The starting design is a 120-residue nanobody set against a DNA-binding helix-turn-helix protein from Lachnospiraceae. All structures and outcomes here are computed, and none has been measured in the laboratory.

Target sequence: MKKKYPVIDIKKTGQNIKHIMQMRRMTVKDVQEFLELSTPQSIYHWFDGRNLPTVDNLYALSELFRVPVDALIIGNREFEYGYLEGAAYQRVIIYYQKIMQLKAG

Starting nanobody: EVQLVESGGGLVQAGGSLRLSCAASGFTITNAYMTWYRQAPGKEREWVAAILASGTTDYADSVKGRFTISRDNSKNTVYLQMNSLKPEDTAVYYCNVLRYRKGVGVFNYWGQGTQVTVSS

Backbone model:
Amino acid sequence: MKKKYPVIDIKKTGQNIKHIMQMRRMTVKDVQEFLELSTPQSIYHWFDGRNLPTVDNLYALSELFRVPVDALIIGNREFEYGYLEGAAYQRVIIYYQKIMQLKAG
Amino acid sequence: EVQLVESGGGLVQAGGSLRLSCAASGFTITNAYMTWYRQAPGKEREWVAAILASGTTDYADSVKGRFTISRDNSKNTVYLQMNSLKPEDTAVYYCNVLRYRKGVGVFNYWGQGTQVTVSS
């Protein structure tokens, strides 16, 4: 079977963000204040799978959570990165981190 | 202009304690994401601890139970209380604030660092 077109799973992505916040003991207030959101409503909409964060929000969240943006997004790609079973993901991250270190000097 | 100034480093015997201070100016720390990092010679900078707007704290596994991050909003100062110090904690310690400015970007601001040396 040929590779499917990549699509983001909005519900799983929001739940993954919620999961990361729980692991780091970050509250909705913490994320709201960091992103300078006037209300927490967008964050709850991510959790409910109603909206994705914007690209800028994902970029900022990756810095706050100290994970790659790719670890925030859950999709339908053939290789499941998974939170816990990401041996292949870990190899890719280690490889790209080594490349980035060489480029940065 | 954002400035962070660390102080309180020094030489201490293993098992001892130090309290680091990070005096902030140019912004208020009340709702800021404030972090301590450290860098040993020849190593990359390592995340150590953070305190968030809610007052929630988080720690690297290597320092959990020994280090405590806190803040005093009236003094615009963040602290790192380091207890049960080990030679492996020897590093330059940096205060950091991570700021997101909508439509502009994400900015890391760093202090100059304070040296902590733990002798055996």
């Amino acid at each position: 079977m040929k590779k499917k077109y990549p699509v983001i799973d909005i519900k799983k992505t929001g739940q993954n963000i919620k999961h990361i916040m729980q692991m780091r003991r970050m509250t909705v207030k913490d994320v709201q204040e960091f992103l300078e959101l006037s209300t927490p409503q967008s964050i709850y909409h991510w959790f409910d799978g109603r909206n994705l964060p914007t690209v800028d929000n994902l970029y900022a969240l990756s810095e706050l959570f100290r994970v790659p943006v790719d670890a925030l997004i859950i999709g339908n790609r053939e290789f499941e990165y998974g939170y816990l079973e990401g041996a292949a993901y870990q190899r890719v991250i280690i490889y790209y981190q080594k490349i980035m270190q060489l480029k940065a000097g | 202009e954002v400035q962070l100034v660390e102080s309180g480093g020094g030489l201490v015997q293993a098992g001892g304690s130090l309290r680091l201070s990070c005096a902030a100016s140019g912004f208020t720390i009340t709702n800021a994401y404030m972090t301590w990092y450290r860098q040993a010679p020849g190593k990359e900078r390592e995340w150590v601890a953070a305190i968030l707007a809610s007052g929630t704290t988080d720690y690297a596994d290597s320092v959990k139970g020994r280090f405590t991050i806190s803040r005093d909003n009236s003094k615009n100062t963040v602290y790192l209380q380091m207890n049960s110090l080990k030679p492996e904690d020897t590093a330059v310690y940096y205060c950091n604030v991570l700021r997101y400015r909508k439509g502009v970007g994400v900015f890391n601001y760093w202090g100059q660092g304070t040296q902590v040396t733990v002798s055996s």

Residues are numbered sequentially along each chain, without an antibody numbering scheme. The nanobody's CDR2 sits over the target's R25, M26, D30 and E33, with A53 and S54 hydrogen-bonded to D30. In CDR3, L98, Y100 and V106 cover a largely nonpolar patch formed by the target's F34, L35 and A60, beside acidic E63. CDR1 residues N31 and Y33 meet the target's E33 and L64, and framework W47 rests against its R66. Each mutant is made from the running best and compared with it, and mutations always refer to the nanobody.

## Mutant 1: position 108

N108, in CDR3, makes no lasting contact with the target. What does N108→G do?

Result: The mutant ranks far worse and cannot be placed reliably on the target. The contacts do not explain this, though glycine may make the loop too flexible.

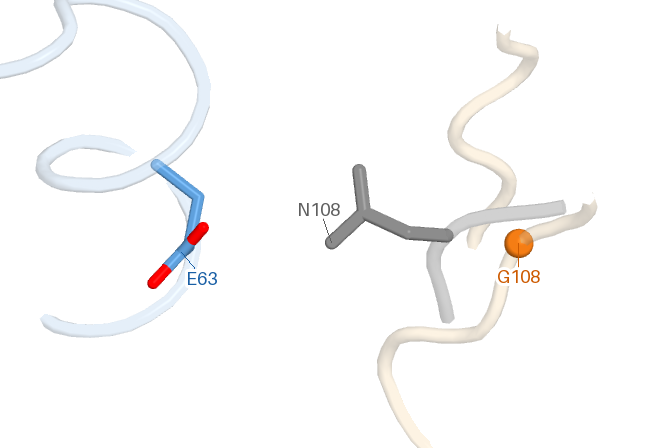
N108→G is overlaid on the earlier pose near E63, with the old side chain gray, the new one orange and target residues blue. These views use one predicted model apiece and draw its polar contacts as dashes; a bond that most other predictions lack is treated as absent in the text.

## Mutant 2: CDR2 and CDR3

L52 lies against the target's M26 and D30, Y100 against F34, L35 and A60, and V106 against A60 and E63. How do L52→R, Y100→E and V106→R fare together with N108→G?

Result: Predicted binding is greatly reduced, and no dependable pose emerges. Charges may fit poorly on these partly nonpolar surfaces, but N108→G alone already causes a large drop.

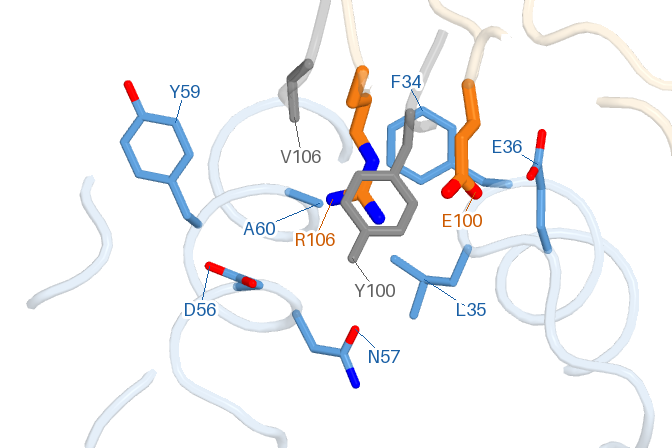
V106→R and Y100→E are overlaid on the earlier pose near the target's F34, L35, D56 and A60.

## Mutant 3: position 54

S54 in CDR2 hydrogen-bonds to the target's D30 through both backbone and side chain. What follows from S54→P?

Result: This mutation is expected to reduce affinity sharply, and the binding mode becomes uncertain. Proline has neither a backbone NH nor a hydroxyl to offer D30, which is the likely reason.

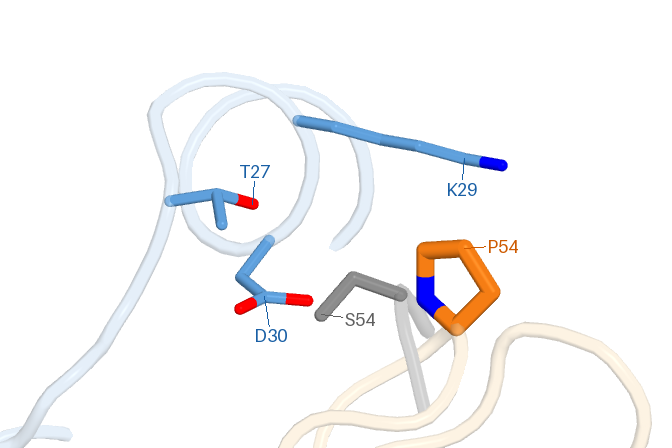
S54→P is overlaid on the earlier pose beside the target's T27, K29 and D30.

## Mutant 4: all three loops

Y33 touches the target's L64, S54 bonds to D30, D58 grazes R24, and Y100 covers F34, L35 and A60. What happens with Y33→F, S54→A, D58→A and Y100→F?

Result: The mutant ranks far worse, with no trustworthy placement. Each mutation removes a polar group. Losing the serine's bond to D30 is one plausible cause, but it is not isolated.

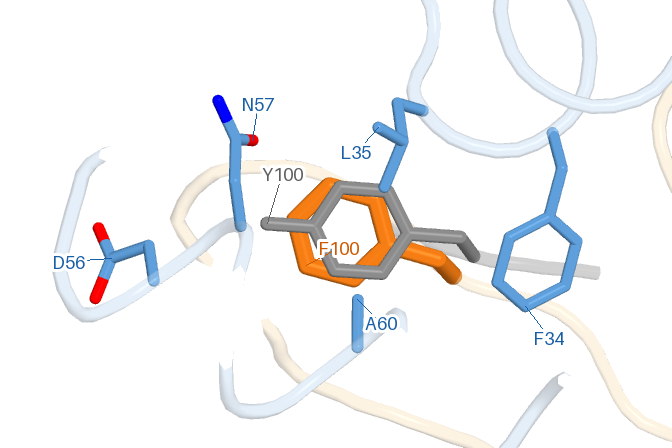
Y100→F is shown with the target's F34, L35, D56, N57 and A60.

## Mutant 5: position 53

A53 in CDR2 touches the target's E33 and bonds to D30 through its backbone. How does A53→R fare beside these acids?

Result: Predicted binding falls steeply, and the nanobody finds no settled position. Although the charges are complementary, arginine may be too bulky for this closely fitted turn.

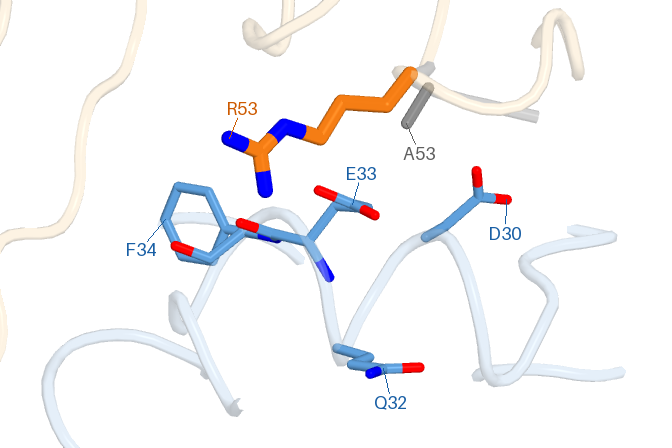
A53→R is overlaid on the earlier pose near the target's D30, E33 and F34.

## Mutant 6: position 98

L98 in CDR3 rests against the target's F34 and E63. What is the effect of L98→E?

Result: The mutant ranks worse, and its pose is unreliable. Glutamate probably covers F34 less well than leucine does, and it would bring a negative charge close to E63.

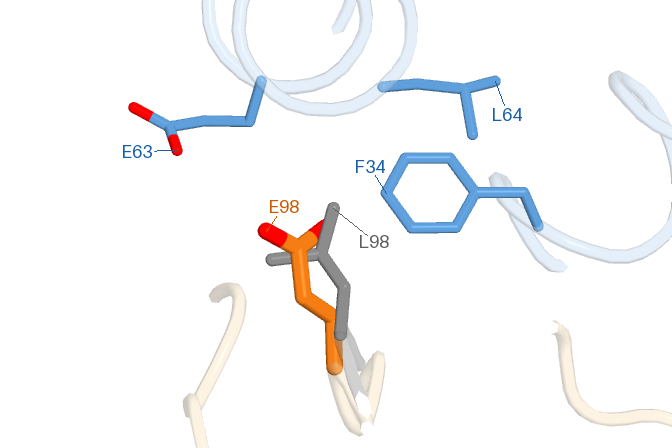
L98→E is overlaid on the earlier pose among the target's F34, E63 and L64.

## Mutant 7: positions 31, 56, 58 and 100

N31 meets the target's E33, T56 meets R25, D58 brushes R24, and Y100 lies over F34, L35 and A60. What comes of N31→D, T56→V, D58→H and Y100→F?

Result: A large loss of affinity is expected, with no clear binding mode. Aspartate could be repelled by E33, and valine lacks threonine's hydroxyl, but the individual effects cannot be separated.

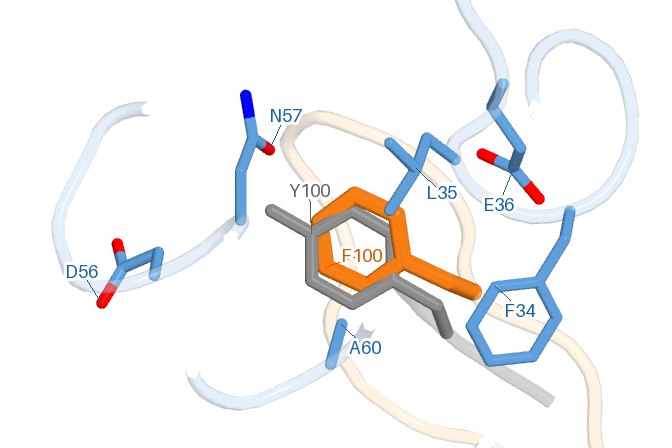
Y100→F is overlaid on the earlier pose near the target's F34, L35, N57 and A60.

## Mutant 8: positions 52, 98, 106 and 108

L52 contacts the target's M26 and D30, L98 contacts F34 and E63, and V106 contacts A60 and E63, while N108 has no regular partner. How does the design respond to L52→F, L98→Y, V106→P and N108→T?

Result: It ranks far worse and loses its well-defined pose. A larger residue at 98 or a proline at 106 could distort CDR3, though neither is tested alone.

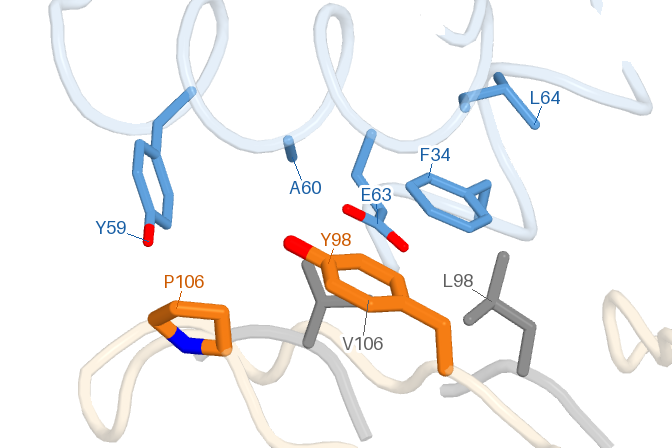
L98→Y and V106→P are shown with the target's F34, A60, E63 and L64.

## Mutant 9: positions 100 and 108

Y100 sits on the target's F34, L35 and A60, and N108 makes no consistent contact. What do Y100→R and N108→R do?

Result: Predicted binding is essentially unchanged, so the starting design remains the running best. R100 lies against L35 and A60 and hydrogen-bonds to N57 and the L35 backbone, while R108 forms a salt bridge with E63. These gains may be offset by the lost contact with F34.

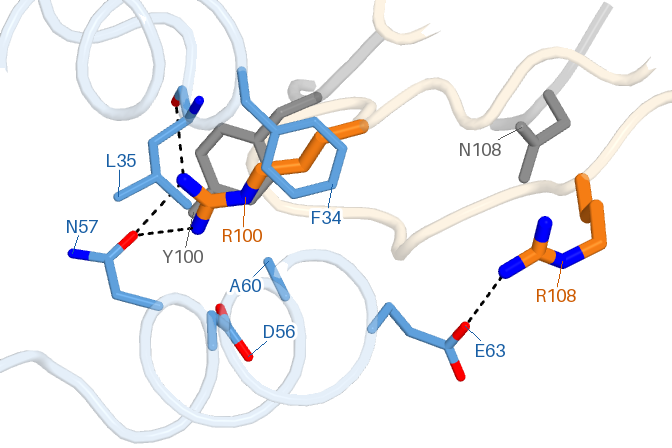
Y100→R and N108→R are shown with the target's F34, L35, N57, A60 and E63.

## Mutant 10: positions 52 and 106

L52 leans on the target's M26 and D30, and V106 on A60 and E63. What happens with L52→K and V106→N?

Result: The mutant ranks far worse, and its placement is doubtful. Both mutations replace a nonpolar side chain with a polar one, which probably suits M26 or A60 poorly despite the nearby acids.

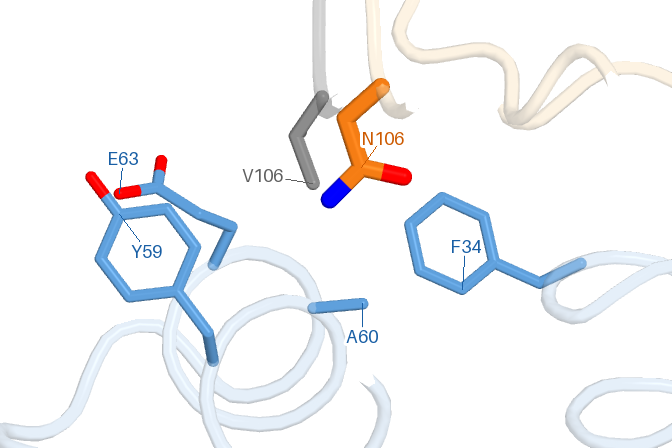
V106→N is overlaid on the earlier pose near the target's Y59, A60 and E63.

## Mutant 11: positions 52 and 108

L52 touches the target's M26 and D30, whereas N108 has no stable partner. How do L52→F and N108→R fare?

Result: Predicted binding is improved, and both mutations enter the running best. F52 keeps the leucine's contacts and also reaches L64. R108 forms a salt bridge with E63 and a hydrogen bond to its backbone. Elsewhere, Y33 gains contact with the target's F34, and T56 rests against D30 and bonds to it. N31 and A53 leave E33, and A53 loses its bond to D30. Fuller nonpolar contact and charge pairing may both help, but neither mutation is isolated.

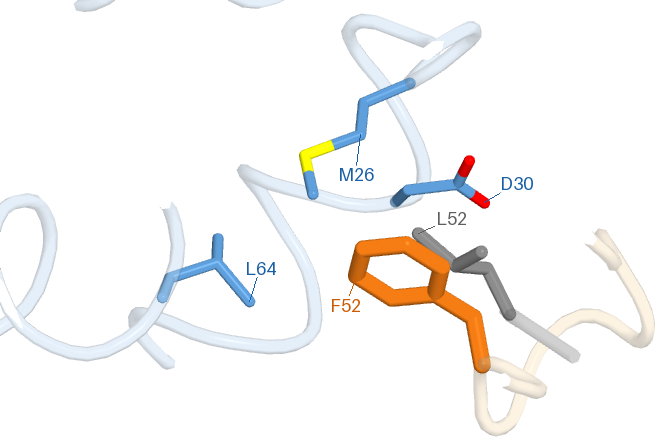
L52→F is shown with the target's M26, D30 and L64.

## Mutant 12: CDR1 and CDR3

Y33 now contacts the target's F34 and L64, and Y100 contacts F34, L35, D56 and A60. R99 and R101 only skim F34 and E36, respectively. What follows from Y33→G, R99→S, Y100→G and R101→K?

Result: These mutations are expected to reduce affinity greatly, and no convincing pose is found. Removing both rings probably leaves much of the surface around F34 uncovered.

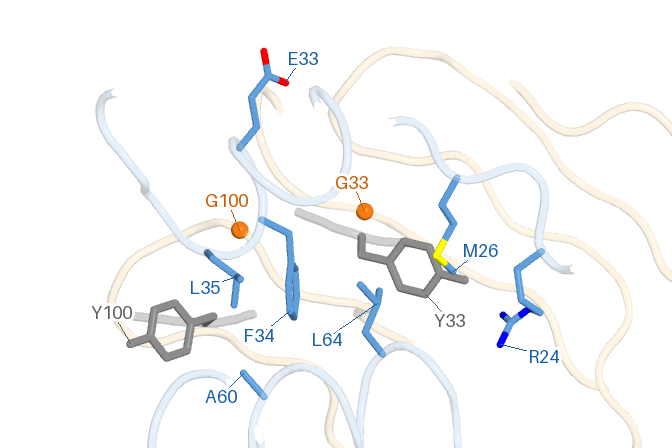
Y100→G and Y33→G are overlaid on the earlier pose near the target's F34, L35, A60 and L64.

## Mutant 13: positions 56 and 98

T56 hydrogen-bonds to the target's D30, and L98 nestles among F34, E63 and L64. What do T56→Q and L98→H do?

Result: The mutant ranks far worse, without a secure position on the target. Glutamine may be too long to preserve the D30 bond, and histidine may be too polar for the leucine's site.

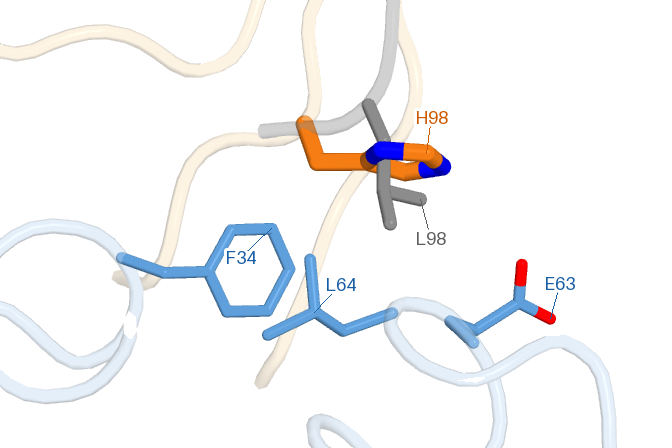
L98→H is shown with the target's F34, E63 and L64.

## Mutant 14: positions 54 and 100

S54 bonds to the target's D30, and Y100 spans F34, L35, D56 and A60. What is the effect of S54→I with Y100→H?

Result: Predicted binding is much reduced, and the pose is unresolved. Isoleucine's side chain cannot bond to D30, and histidine has less reach than tyrosine, so either could contribute.

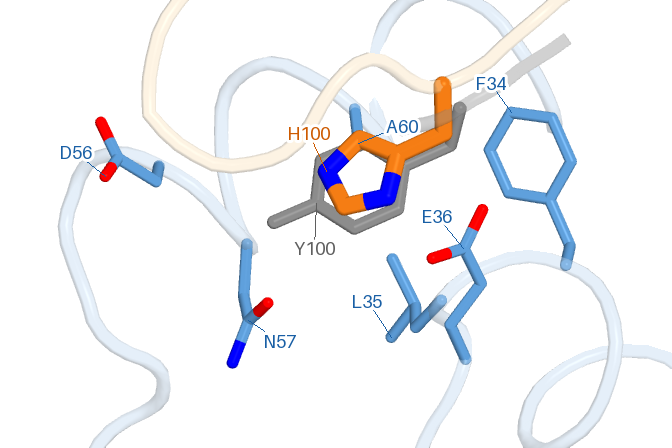
Y100→H is shown with the target's F34, L35, D56 and A60.

## Mutant 15: positions 54, 58, 98 and 100

S54 bonds to the target's D30, and D58 lightly touches R24 and R25. L98 and Y100 share F34, with L98 also meeting E63 and L64, and Y100 meeting L35, D56 and A60. How do S54→R, D58→N, L98→Y and Y100→W fare?

Result: The mutant ranks far worse, and its orientation is uncertain. Larger side chains at 54, 98 and 100 may crowd the interface, while asparagine removes a negative charge near the target's arginines.

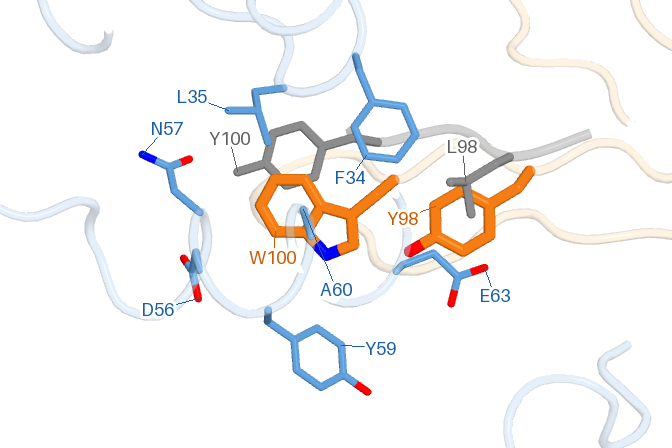
Y100→W and L98→Y are shown with the target's F34, L35, A60 and E63.

## Mutant 16: position 29

I29 in CDR1 has no persistent contact with the target. What does I29→L do?

Result: The mutation is expected to enhance affinity and joins the running best. L29 makes no lasting contact either, so the interface offers no explanation. A subtle change in how CDR1 is supported is possible.

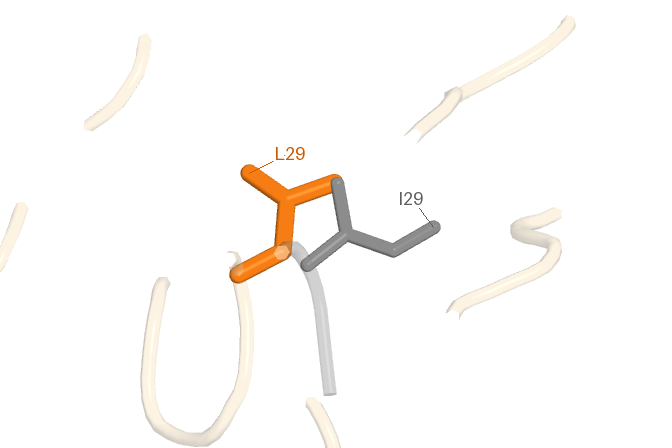
I29→L is shown with no target residue close enough to be drawn.

## Mutant 17: positions 30, 57, 58 and 100

T30 and T57 have no regular target partners, D58 grazes the target's R24 and R25, and Y100 lies on F34, L35 and A60. What comes of T30→S, T57→A, D58→E and Y100→R?

Result: The mutant ranks better, and all four mutations are carried forward. E58, longer than aspartate, forms a salt bridge with R24. R100 lies along F34 and L35, hydrogen-bonds to N57 and the L35 backbone, and forms a salt bridge with D56. S30 and A57 still make no steady contact.

Elsewhere, the nanobody's Y33 bonds to R24, its R45 bonds to Q97 and its K102 meets L37, while its Y37 loses a bond to R66. The new charge pairs are a plausible source of the gain, though no mutation is isolated. Unlike in mutant 9, R100 keeps F34 and pairs with D56, suggesting that its value depends on its surroundings.

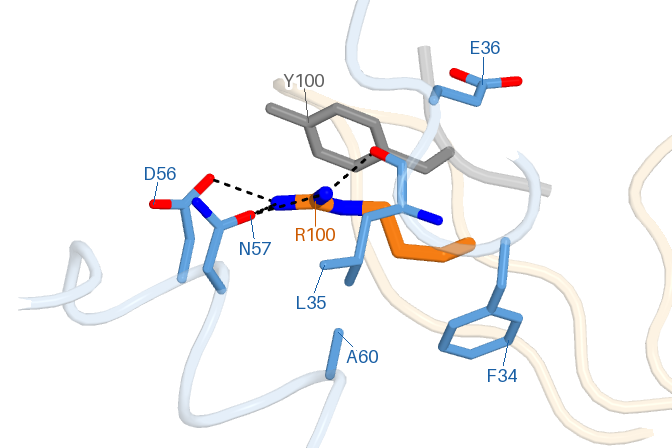
Y100→R is shown with the target's F34, L35, D56 and N57.

## Mutant 18: positions 31 and 33

N31 now hydrogen-bonds to the target's E36, while Y33 bonds to R24 and rests on F34 and L64. What happens with N31→V and Y33→I?

Result: Predicted binding drops sharply, and no reliable pose remains. Neither new side chain can form hydrogen bonds, and isoleucine lacks the ring that covers F34 and L64, so either loss may matter.

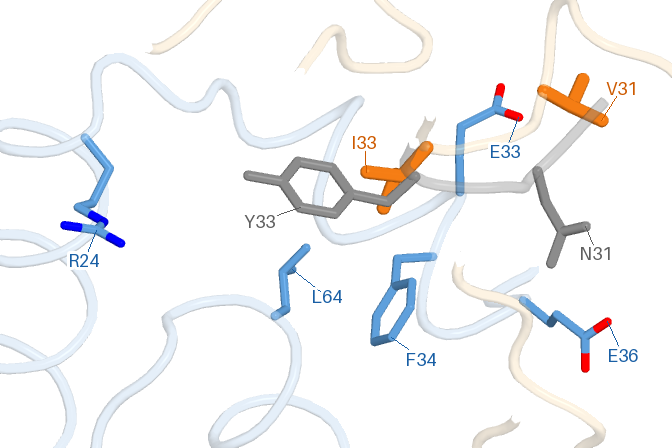
Y33→I and N31→V are shown with the target's R24, F34, E36 and L64.

## What the target wants

The overall best is mutant 17, which ranks far better than the start and has a confidently predicted interface. It carries I29→L, T30→S, L52→F, T57→A, D58→E, Y100→R and N108→R.

Final nanobody: EVQLVESGGGLVQAGGSLRLSCAASGFTLSNAYMTWYRQAPGKEREWVAAIFASGTAEYADSVKGRFTISRDNSKNTVYLQMNSLKPEDTAVYYCNVLRRRKGVGVFRYWGQGTQVTVSS

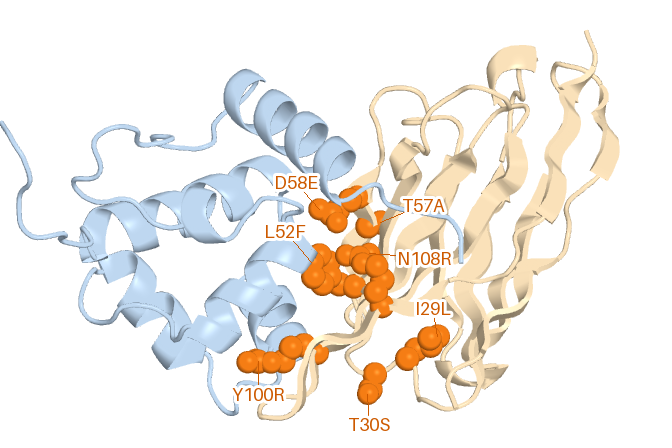
The final complex is shown with the target pale blue, the nanobody pale orange and the side chains that differ from the start as orange spheres.

The predictions favor nonpolar cover for the target's M26, F34, L35, A60 and L64. The nanobody supplies it through Y33, F52, L98, V106 and the long stem of R100. Around this center, they favor charged side chains that reach a complementary partner: E58 for the target's R24, R100 for D56, R101 for E36 and R108 for E63. The target's D30 appears to suit small hydrogen-bond donors, here S54 and T56, while N31 and Y33 bond to E36 and R24.

The framework contributes too, with W47 against the target's R66 and E44, R45, Y94 and W110 along its C-terminal end. Away from the interface, leucine is preferred to isoleucine at 29.

Single mutations argue against arginine at 53, proline at 54, glutamate at 98 and glycine at 108. Combined mutations suggest, less firmly, avoiding polar or charged residues at 52 and 106, rings at 98, and the loss of tyrosine at 33 or serine at 54. A nearby opposite charge is not enough: the predictions favor charged side chains that have room to fit and leave the nonpolar center covered.